Designing a minibinder for an IS200/IS605 family transposase

How can one small protein cover a greasy surface while also satisfying the polar groups next to it? This site on an IS200/IS605 family transposase from Ignavibacteriota combines hydrophobic helices with strands and loops bearing charges and hydrogen-bonding groups. The binder has 71 residues in three helices. All complexes here are computer models, and all outcomes are predictions drawn from them rather than measurements.

Target sequence: MPHSITYIKIHLIFSTKDRKPIISDSYEYKLYNHIKAKFAGDFDSTVEAIGGDKDHIHILFNHSSNYSLRDIVKGIKGESSHWVNENNFINEKFTWQQGYSAFSISKDRAGIVKKYIENQKKHHEKVLFIDEIKRFLKLYGFDEETIEMV

Starting binder: DLANRRELRRLIIAFASHMMENIPYMGDKEVRRKLRKILSRLRRLLKKVKSPKEKRIIRRIIEFIENTLSQ

Folding the sequences together gives this model.
């Protein structure tokens, strides 16, 4: 077999069932570290950034060619919800919402996506709504002629 | 022409604001339904605009929404 080299980064996003705000500050880092370890241990995939808020999570990871995205997401969501419930971090059943968003990220965009993920709640900046719109368009690769229309 | 340009600006803002608020929730039927409404408005506007620049902008956003909804 020819030797293959892959460089595949995925920005994965998903939420709690019904957007329940059940990812509390008290165990958030434990959950993130657990998920990070499971990506590496179970799916040979390294997490570059993980963050979110009380009802959702963002993950930037290096996708291993040994596993499908479907299997990774199914495994991570299933295992992490079980782990939260087994540890009794909350007084109700923890469940992820069915579904997810996933975007391939080019090498050029990885740094800006990583910053976006790391700042999900650390910086509650006062920014004009229009500037938030422009940041979004830039983050997802829209060009200057689109941004100028705003 | 000015009316079309103003409509395009409104649709870009509607698209971006909807995505910013709801990108973690793209499995939700209501989130997807609203995105399809924005898509329909963009498709109608594409037929009205004459500027090649505005057409390129509209097509790029349409493509983004279509790819998002195909997941």
């Amino acid at each position: 077999m020819p030797h293959s080299i892959t460089y595949i980064k995925i920005h994965l996003i998903f939420s709690t069932k019904d957007r329940k705000p059940i990812i509390s500050d008290s165990y958030e880092y434990k959950l993130y570290n657990h998920i990070k370890a499971k990506f590496a241990g179970d799916f040979d995939s390294t997490v570059e950034a993980i963050g979110g808020d009380k009802d959702h999570i963002h993950i930037l990871f290096n996708h291993s060619s040994n596993y499908s995205l479907r299997d990774i997401v199914k495994g991570i969501k299933g295992e992490s919800s079980h782990w939260v419930n087994e540890n009794n971090f909350i007084n109700e059943k923890f469940t992820w919402q069915q579904g997810y968003s996933a975007f391939s990220i080019s090498k050029d965009r990885a740094g800006i996506v990583k910053k976006y993920i790391e700042n999900q709640k650390k910086h509650h900046e006062k920014v004009l709504f229009i500037d938030e719109i422009k940041r979004f368009l830039k983050l997802y690769g829209f060009d200057e002629e689109t941004i100028e229309m705003v | 022409d000015l009316a079309n340009r103003r409509e395009l600006r409104r649709l870009i803002i509607a698209f971006a604001s909807h995505m910013m608020e709801n990108i973690p929730y793209m499995g939700d039927k209501e989130v997807r339904r609203k995105l399809r409404k924005i898509l329909s408005r963009l498709r109608r506007l594409l037929k009205k605009v004459k500027s090649p620049k505005e057409k390129r902008i509209i097509r790029r956003i349409i493509e983004f929404i279509e790819n998002t909804l195909s997941q």

Edits always refer to the binder. Each variant is built from and compared with the reference, the best design up to that point.

1. Suppose P24->K is introduced: what happens to binding? It likely improves. At the end of binder helix 1, proline lies against target I13 and H56. Lysine keeps the H56 contact and forms a backbone hydrogen bond to target S15, while binder M26 reaches target Y100. Replacing the rigid ring may let this turn settle more comfortably. The edit is kept.

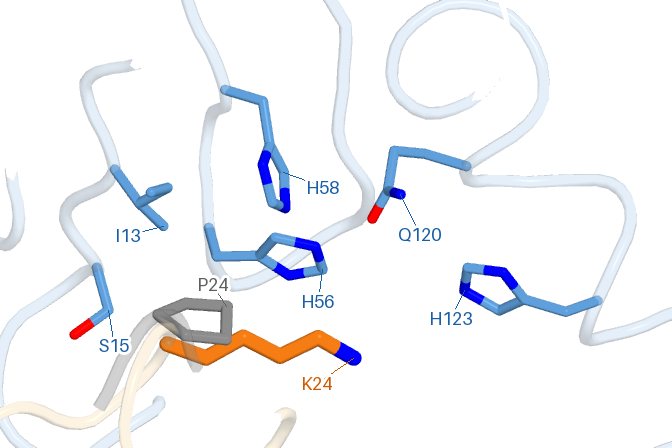
P24->K near target I13, S15 and H56, with the old side chain gray, the new one orange and target residues blue. These views use one predicted model apiece and draw its polar contacts as dashes; only those that persist from model to model count as bonds in the text.

2. Does S17->K make a better binder than the reference? Yes, it is predicted to. Serine in helix 1 only grazes target F129 and I133, whereas lysine rests on F129. Its long hydrocarbon stem probably covers the ring while leaving the charge in water. K17 is carried forward.

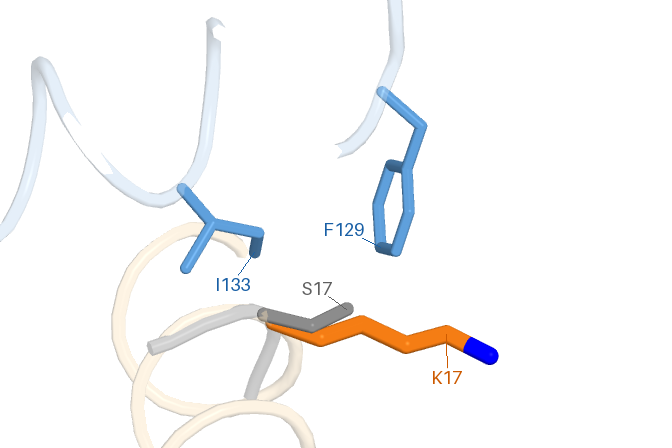
S17->K with target F129 and I133.

3. In which direction do M26->N and R60->P together shift affinity? Upward, in the prediction. In the loop after helix 1, asparagine trades methionine's contact with target Y100 for one with G99 and a hydrogen bond to the Q98 backbone. In helix 3, proline meets target F142, as arginine did. Neither edit can be credited alone, and both are kept.

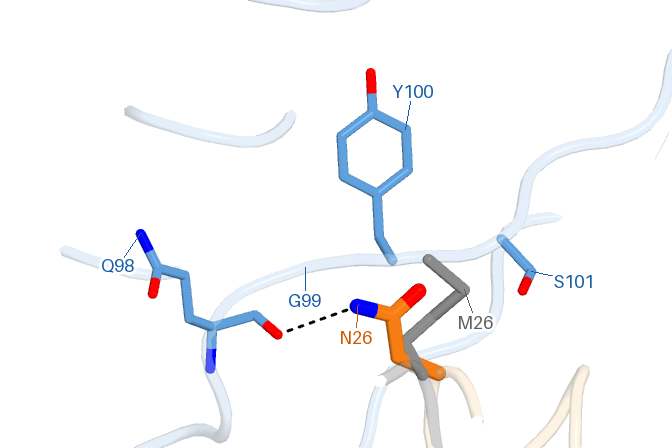
M26->N with target Q98, G99, Y100 and S101.

4. Is a colleague right to think that K24->P binds more poorly? Yes, predicted binding falls sharply. Proline touches target I13, F14, S15 and Y100 in place of H56, but the salt bridge from binder E21 to target R19 disappears. The extra contacts do not help, perhaps because proline restricts the backbone and lacks an amide hydrogen. K24 stays.

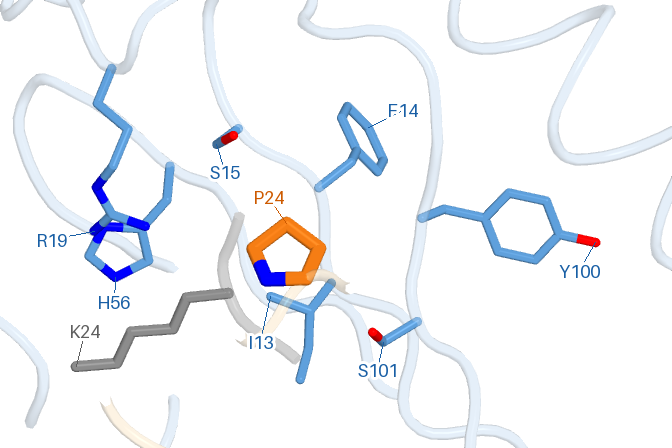
K24->P with target I13, F14, S15, H56 and Y100.

5. True or false: would Y25->E with N26->Y outperform the reference? False, it is expected to do far worse. In the reference, binder Y25 lies against target S15, R19 and D55 and hydrogen-bonds to D55, while N26 bonds to the Q98 backbone. The variant has no reliable modeled placement, so the damage cannot be traced to either edit.

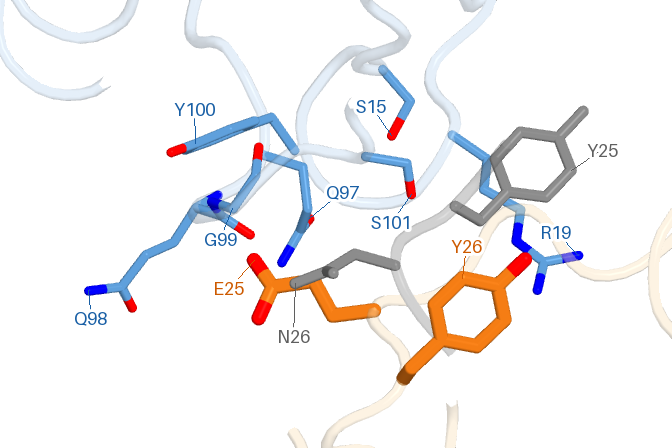
Y25->E and N26->Y laid onto the earlier design's pose, near target S15, R19 and Q97 to S101.

6. What happens if L2->E, K17->Y, N22->Y and P60->R are introduced together? Binding probably weakens. Position 2 stays clear of the target, Y17 takes over lysine's contact with target F129, and position 22 still only brushes target S101. R60 skims target G141 and F142, where proline sat firmly on F142. That looser fit may contribute, but no edit is isolated, and all are dropped.

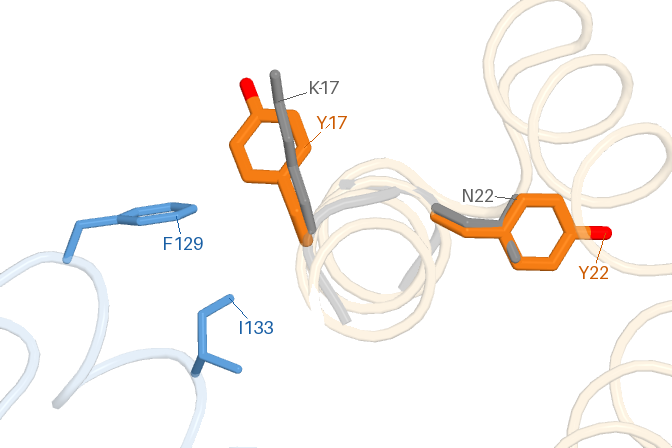
K17->Y and N22->Y with target F129 and I133.

7. Is the F64->Y variant a better binder? No, it is predicted to be much poorer. Phenylalanine in helix 3 lies against target Y140 and F142. Tyrosine keeps only F142, and binder P60 loses its own contact with that ring. The added hydroxyl may be too bulky or too polar for this aromatic cluster, so F64 remains.

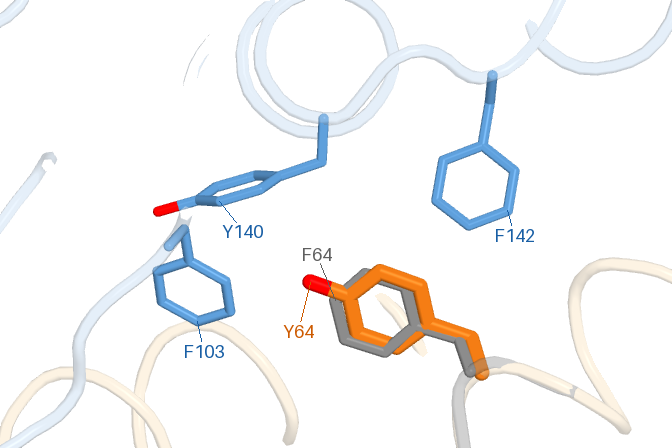
F64->Y with target F103, Y140 and F142.

8. Which way does F15->L move affinity? Steeply downward, by the prediction. From helix 1, F15 nestles among target F136, L137 and F142, and with leucine the model finds no convincing complex. Hydrophobicity alone seems insufficient, and the space probably needs a broad, flat ring. F15 stays.

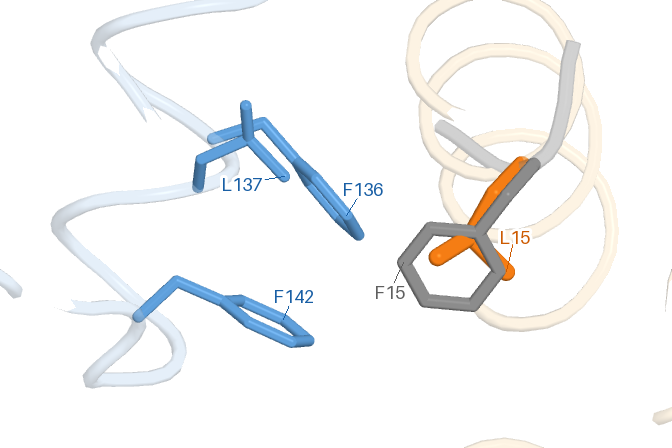
F15->L with target F136, L137 and F142.

9. Is it true that combining L8->F, I23->H, R56->H and P60->Y weakens binding? Yes, the predicted loss is large. In the reference, L8 touches target M149, I23 sits among target I13, F103, F136 and Y140, R56 pairs with target E145, and P60 meets F142. The variant's placement is uncertain. Polar histidine in the greasy hollow at position 23 is one suspect, but the four edits cannot be separated, and none is kept.

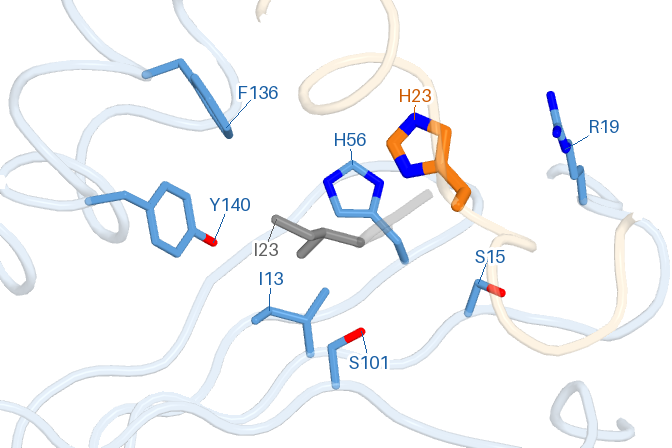
I23->H laid onto the earlier design's pose, near target I13, S101, F136 and Y140.

10. True or false: would I23->L beat the reference? False, it is predicted to fall far short. Leucine keeps the contacts with target I13, F103 and Y140 and the backbone hydrogen bond to S101, but misses F136. Binder N26 also lets go of target Q98 and G99. Since the two side chains are isomers, the position of the branch probably matters. I23 remains.

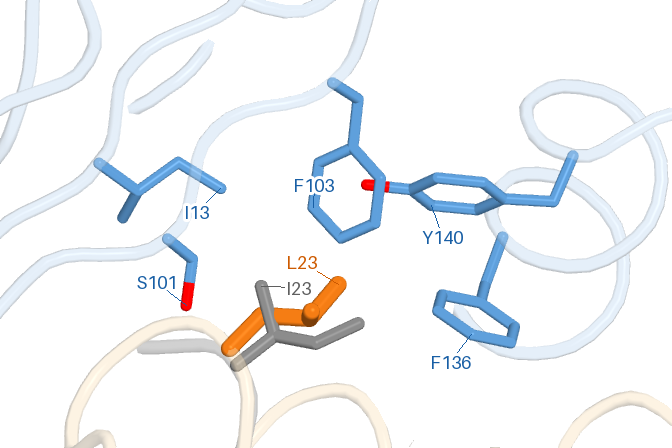
I23->L with target I13, S101, F103, F136 and Y140.

11. Suppose Y25->E is made alone: how does binding respond? It likely weakens greatly. Glutamate forms a salt bridge with target R19 but gives up tyrosine's contacts with S15 and D55, including the hydrogen bond. Binder E21 loses its own bridge to R19, so one ion pair merely replaces another, and acidic D55 may repel the new charge. This edit alone could account for the fifth variant's decline. Y25 stays.

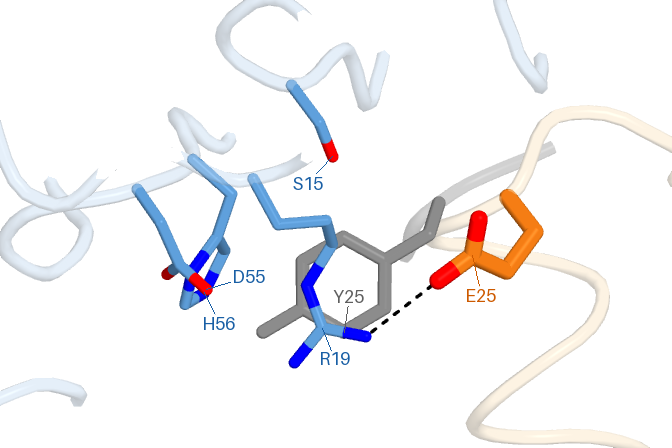
Y25->E with target S15, R19, D55 and H56.

12. Does F15->P give a better binder? No, a far poorer one is predicted, with no dependable complex. Proline removes the ring that meets target F136, L137 and F142, and it probably also distorts helix 1, which supplies much of the interface. The reference is unchanged.

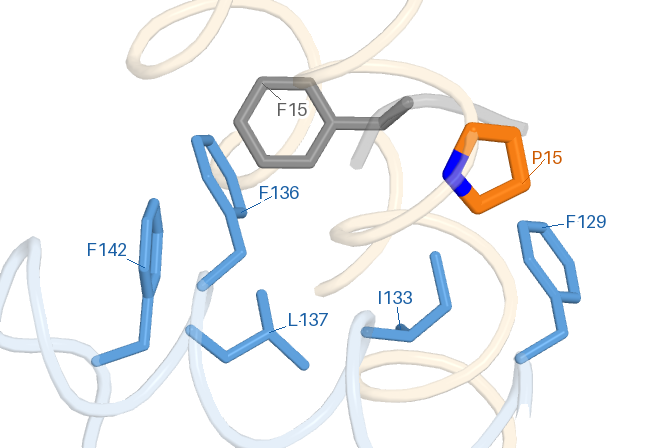
F15->P laid onto the earlier design's pose, near target F136, L137 and F142.

13. Where do A16->N and M20->H take affinity? Far downward, in the model. On helix 1, A16 fits against target I133 and F136, and M20 against E132 and F136. The variant has no trustworthy placement. Polar groups likely suit this oily face badly, and asparagine may crowd alanine's space, though either edit could be responsible. Both are discarded.

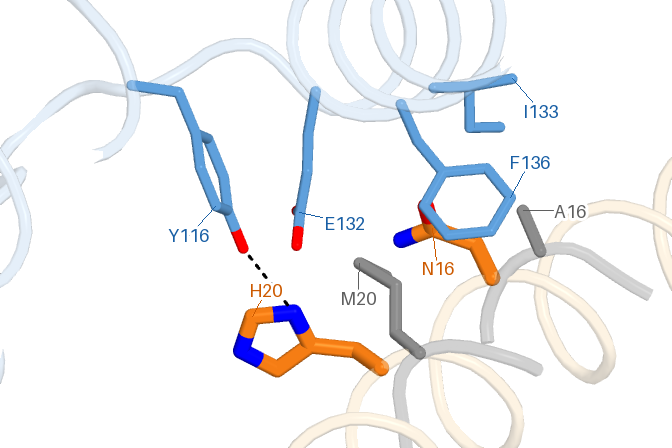
A16->N and M20->H with target Y116, E132, I133 and F136.

14. Is a colleague right that N4->L, N26->M, R36->K and I65->L together bind more poorly? No, predicted binding is stronger. Methionine returns to target Y100, giving up asparagine's links to Q98 and G99. Positions 4, 36 and 65, one in each helix, make no lasting target contact before or after. They may act through the fold, but the contacts do not explain the gain, and M26 cannot claim it alone. All four edits enter the reference.

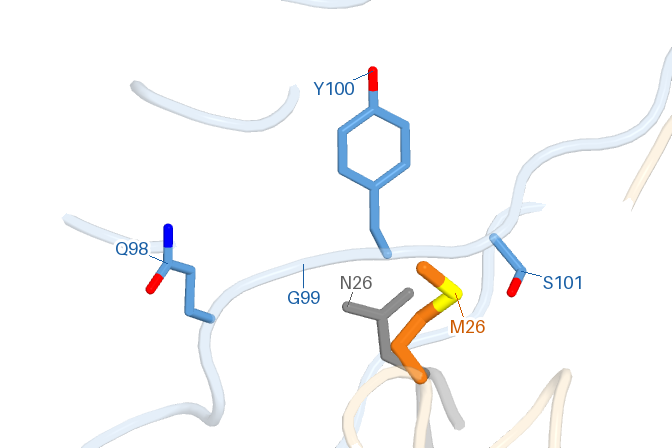
N26->M with target Q98, G99, Y100 and S101.

15. True or false: would F15->Y outperform the reference? False, it is expected to fare much worse. F15 here lies against target F136 and F142, and with tyrosine no credible complex emerges. Taken with leucine and proline, this suggests a snug nonpolar space that wants a ring but cannot accommodate a hydroxyl. F15 is retained.

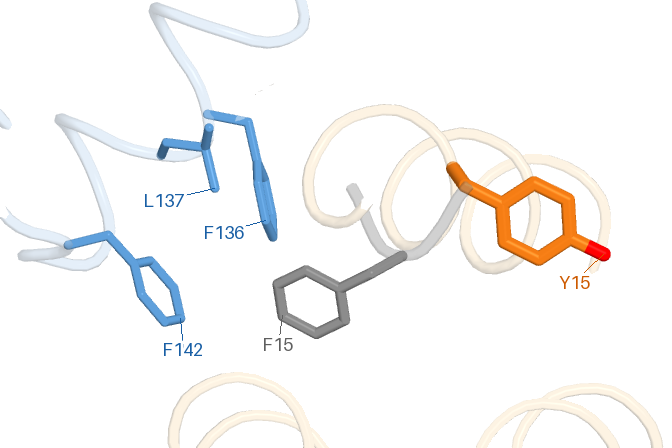
F15->Y laid onto the earlier design's pose, near target F136, L137 and F142.

16. What happens to binding with M26->G and P60->R? It probably weakens. Glycine loses the contact with target Y100 and may loosen the loop. Arginine touches target F142 and adds a hydrogen bond to the Y140 backbone, yet the pair still trails the reference. Their separate effects are unknown, and neither is kept.

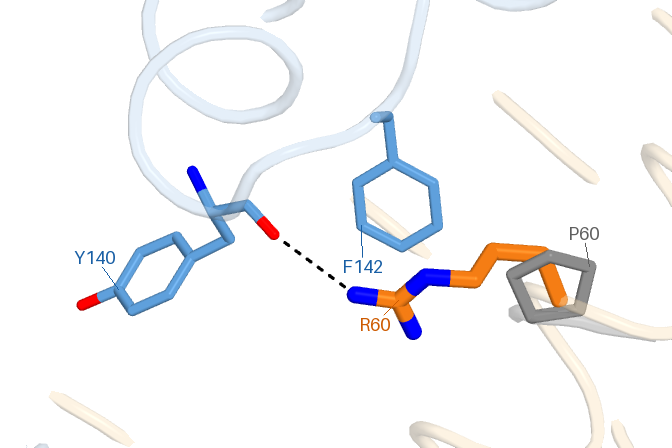
P60->R with target Y140 and F142.

The best design overall is the fourteenth variant, which carries N4->L, S17->K, P24->K, R36->K, R60->P and I65->L. It is predicted to bind far better than the starting design, and its interface is modeled with confidence.

Final binder: DLALRRELRRLIIAFAKHMMENIKYMGDKEVRRKLKKILSRLRRLLKKVKSPKEKRIIRPIIEFLENTLSQ

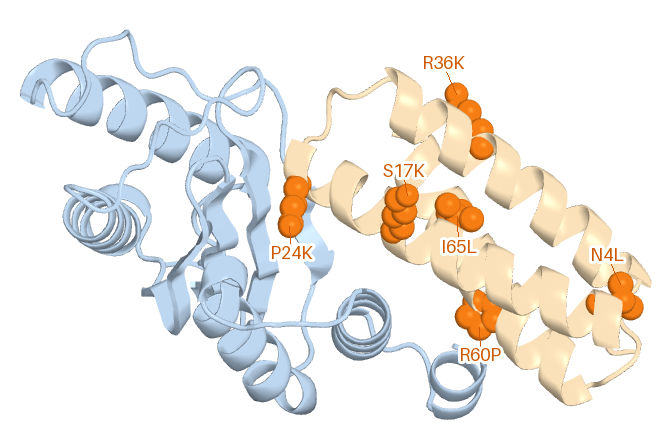
The whole final complex, with the target pale blue, the binder pale orange and side chains that differ from the start as orange spheres.

What does this target want from a binder? The predictions favor closely fitted nonpolar side chains against target F136, Y140 and F142: phenylalanine at binder positions 15 and 64 and isoleucine at 23. Even near relatives bring large predicted losses there. Binder A16 and M20 continue this surface and seem best left nonpolar, while L8, I12, I13 and I57 extend it across target F129, L137 and M149.

At the edges, the predictions favor tyrosine over glutamate at binder position 25, where it bonds to target D55, lysine over proline at 24, and lysine over serine at 17. Methionine at 26 and proline at 60 belong to the best design, but were only tested alongside other edits. The main things to avoid are hydroxyls on the two phenylalanines, proline at 15 or 24, and trading a well-fitted ring for a salt bridge.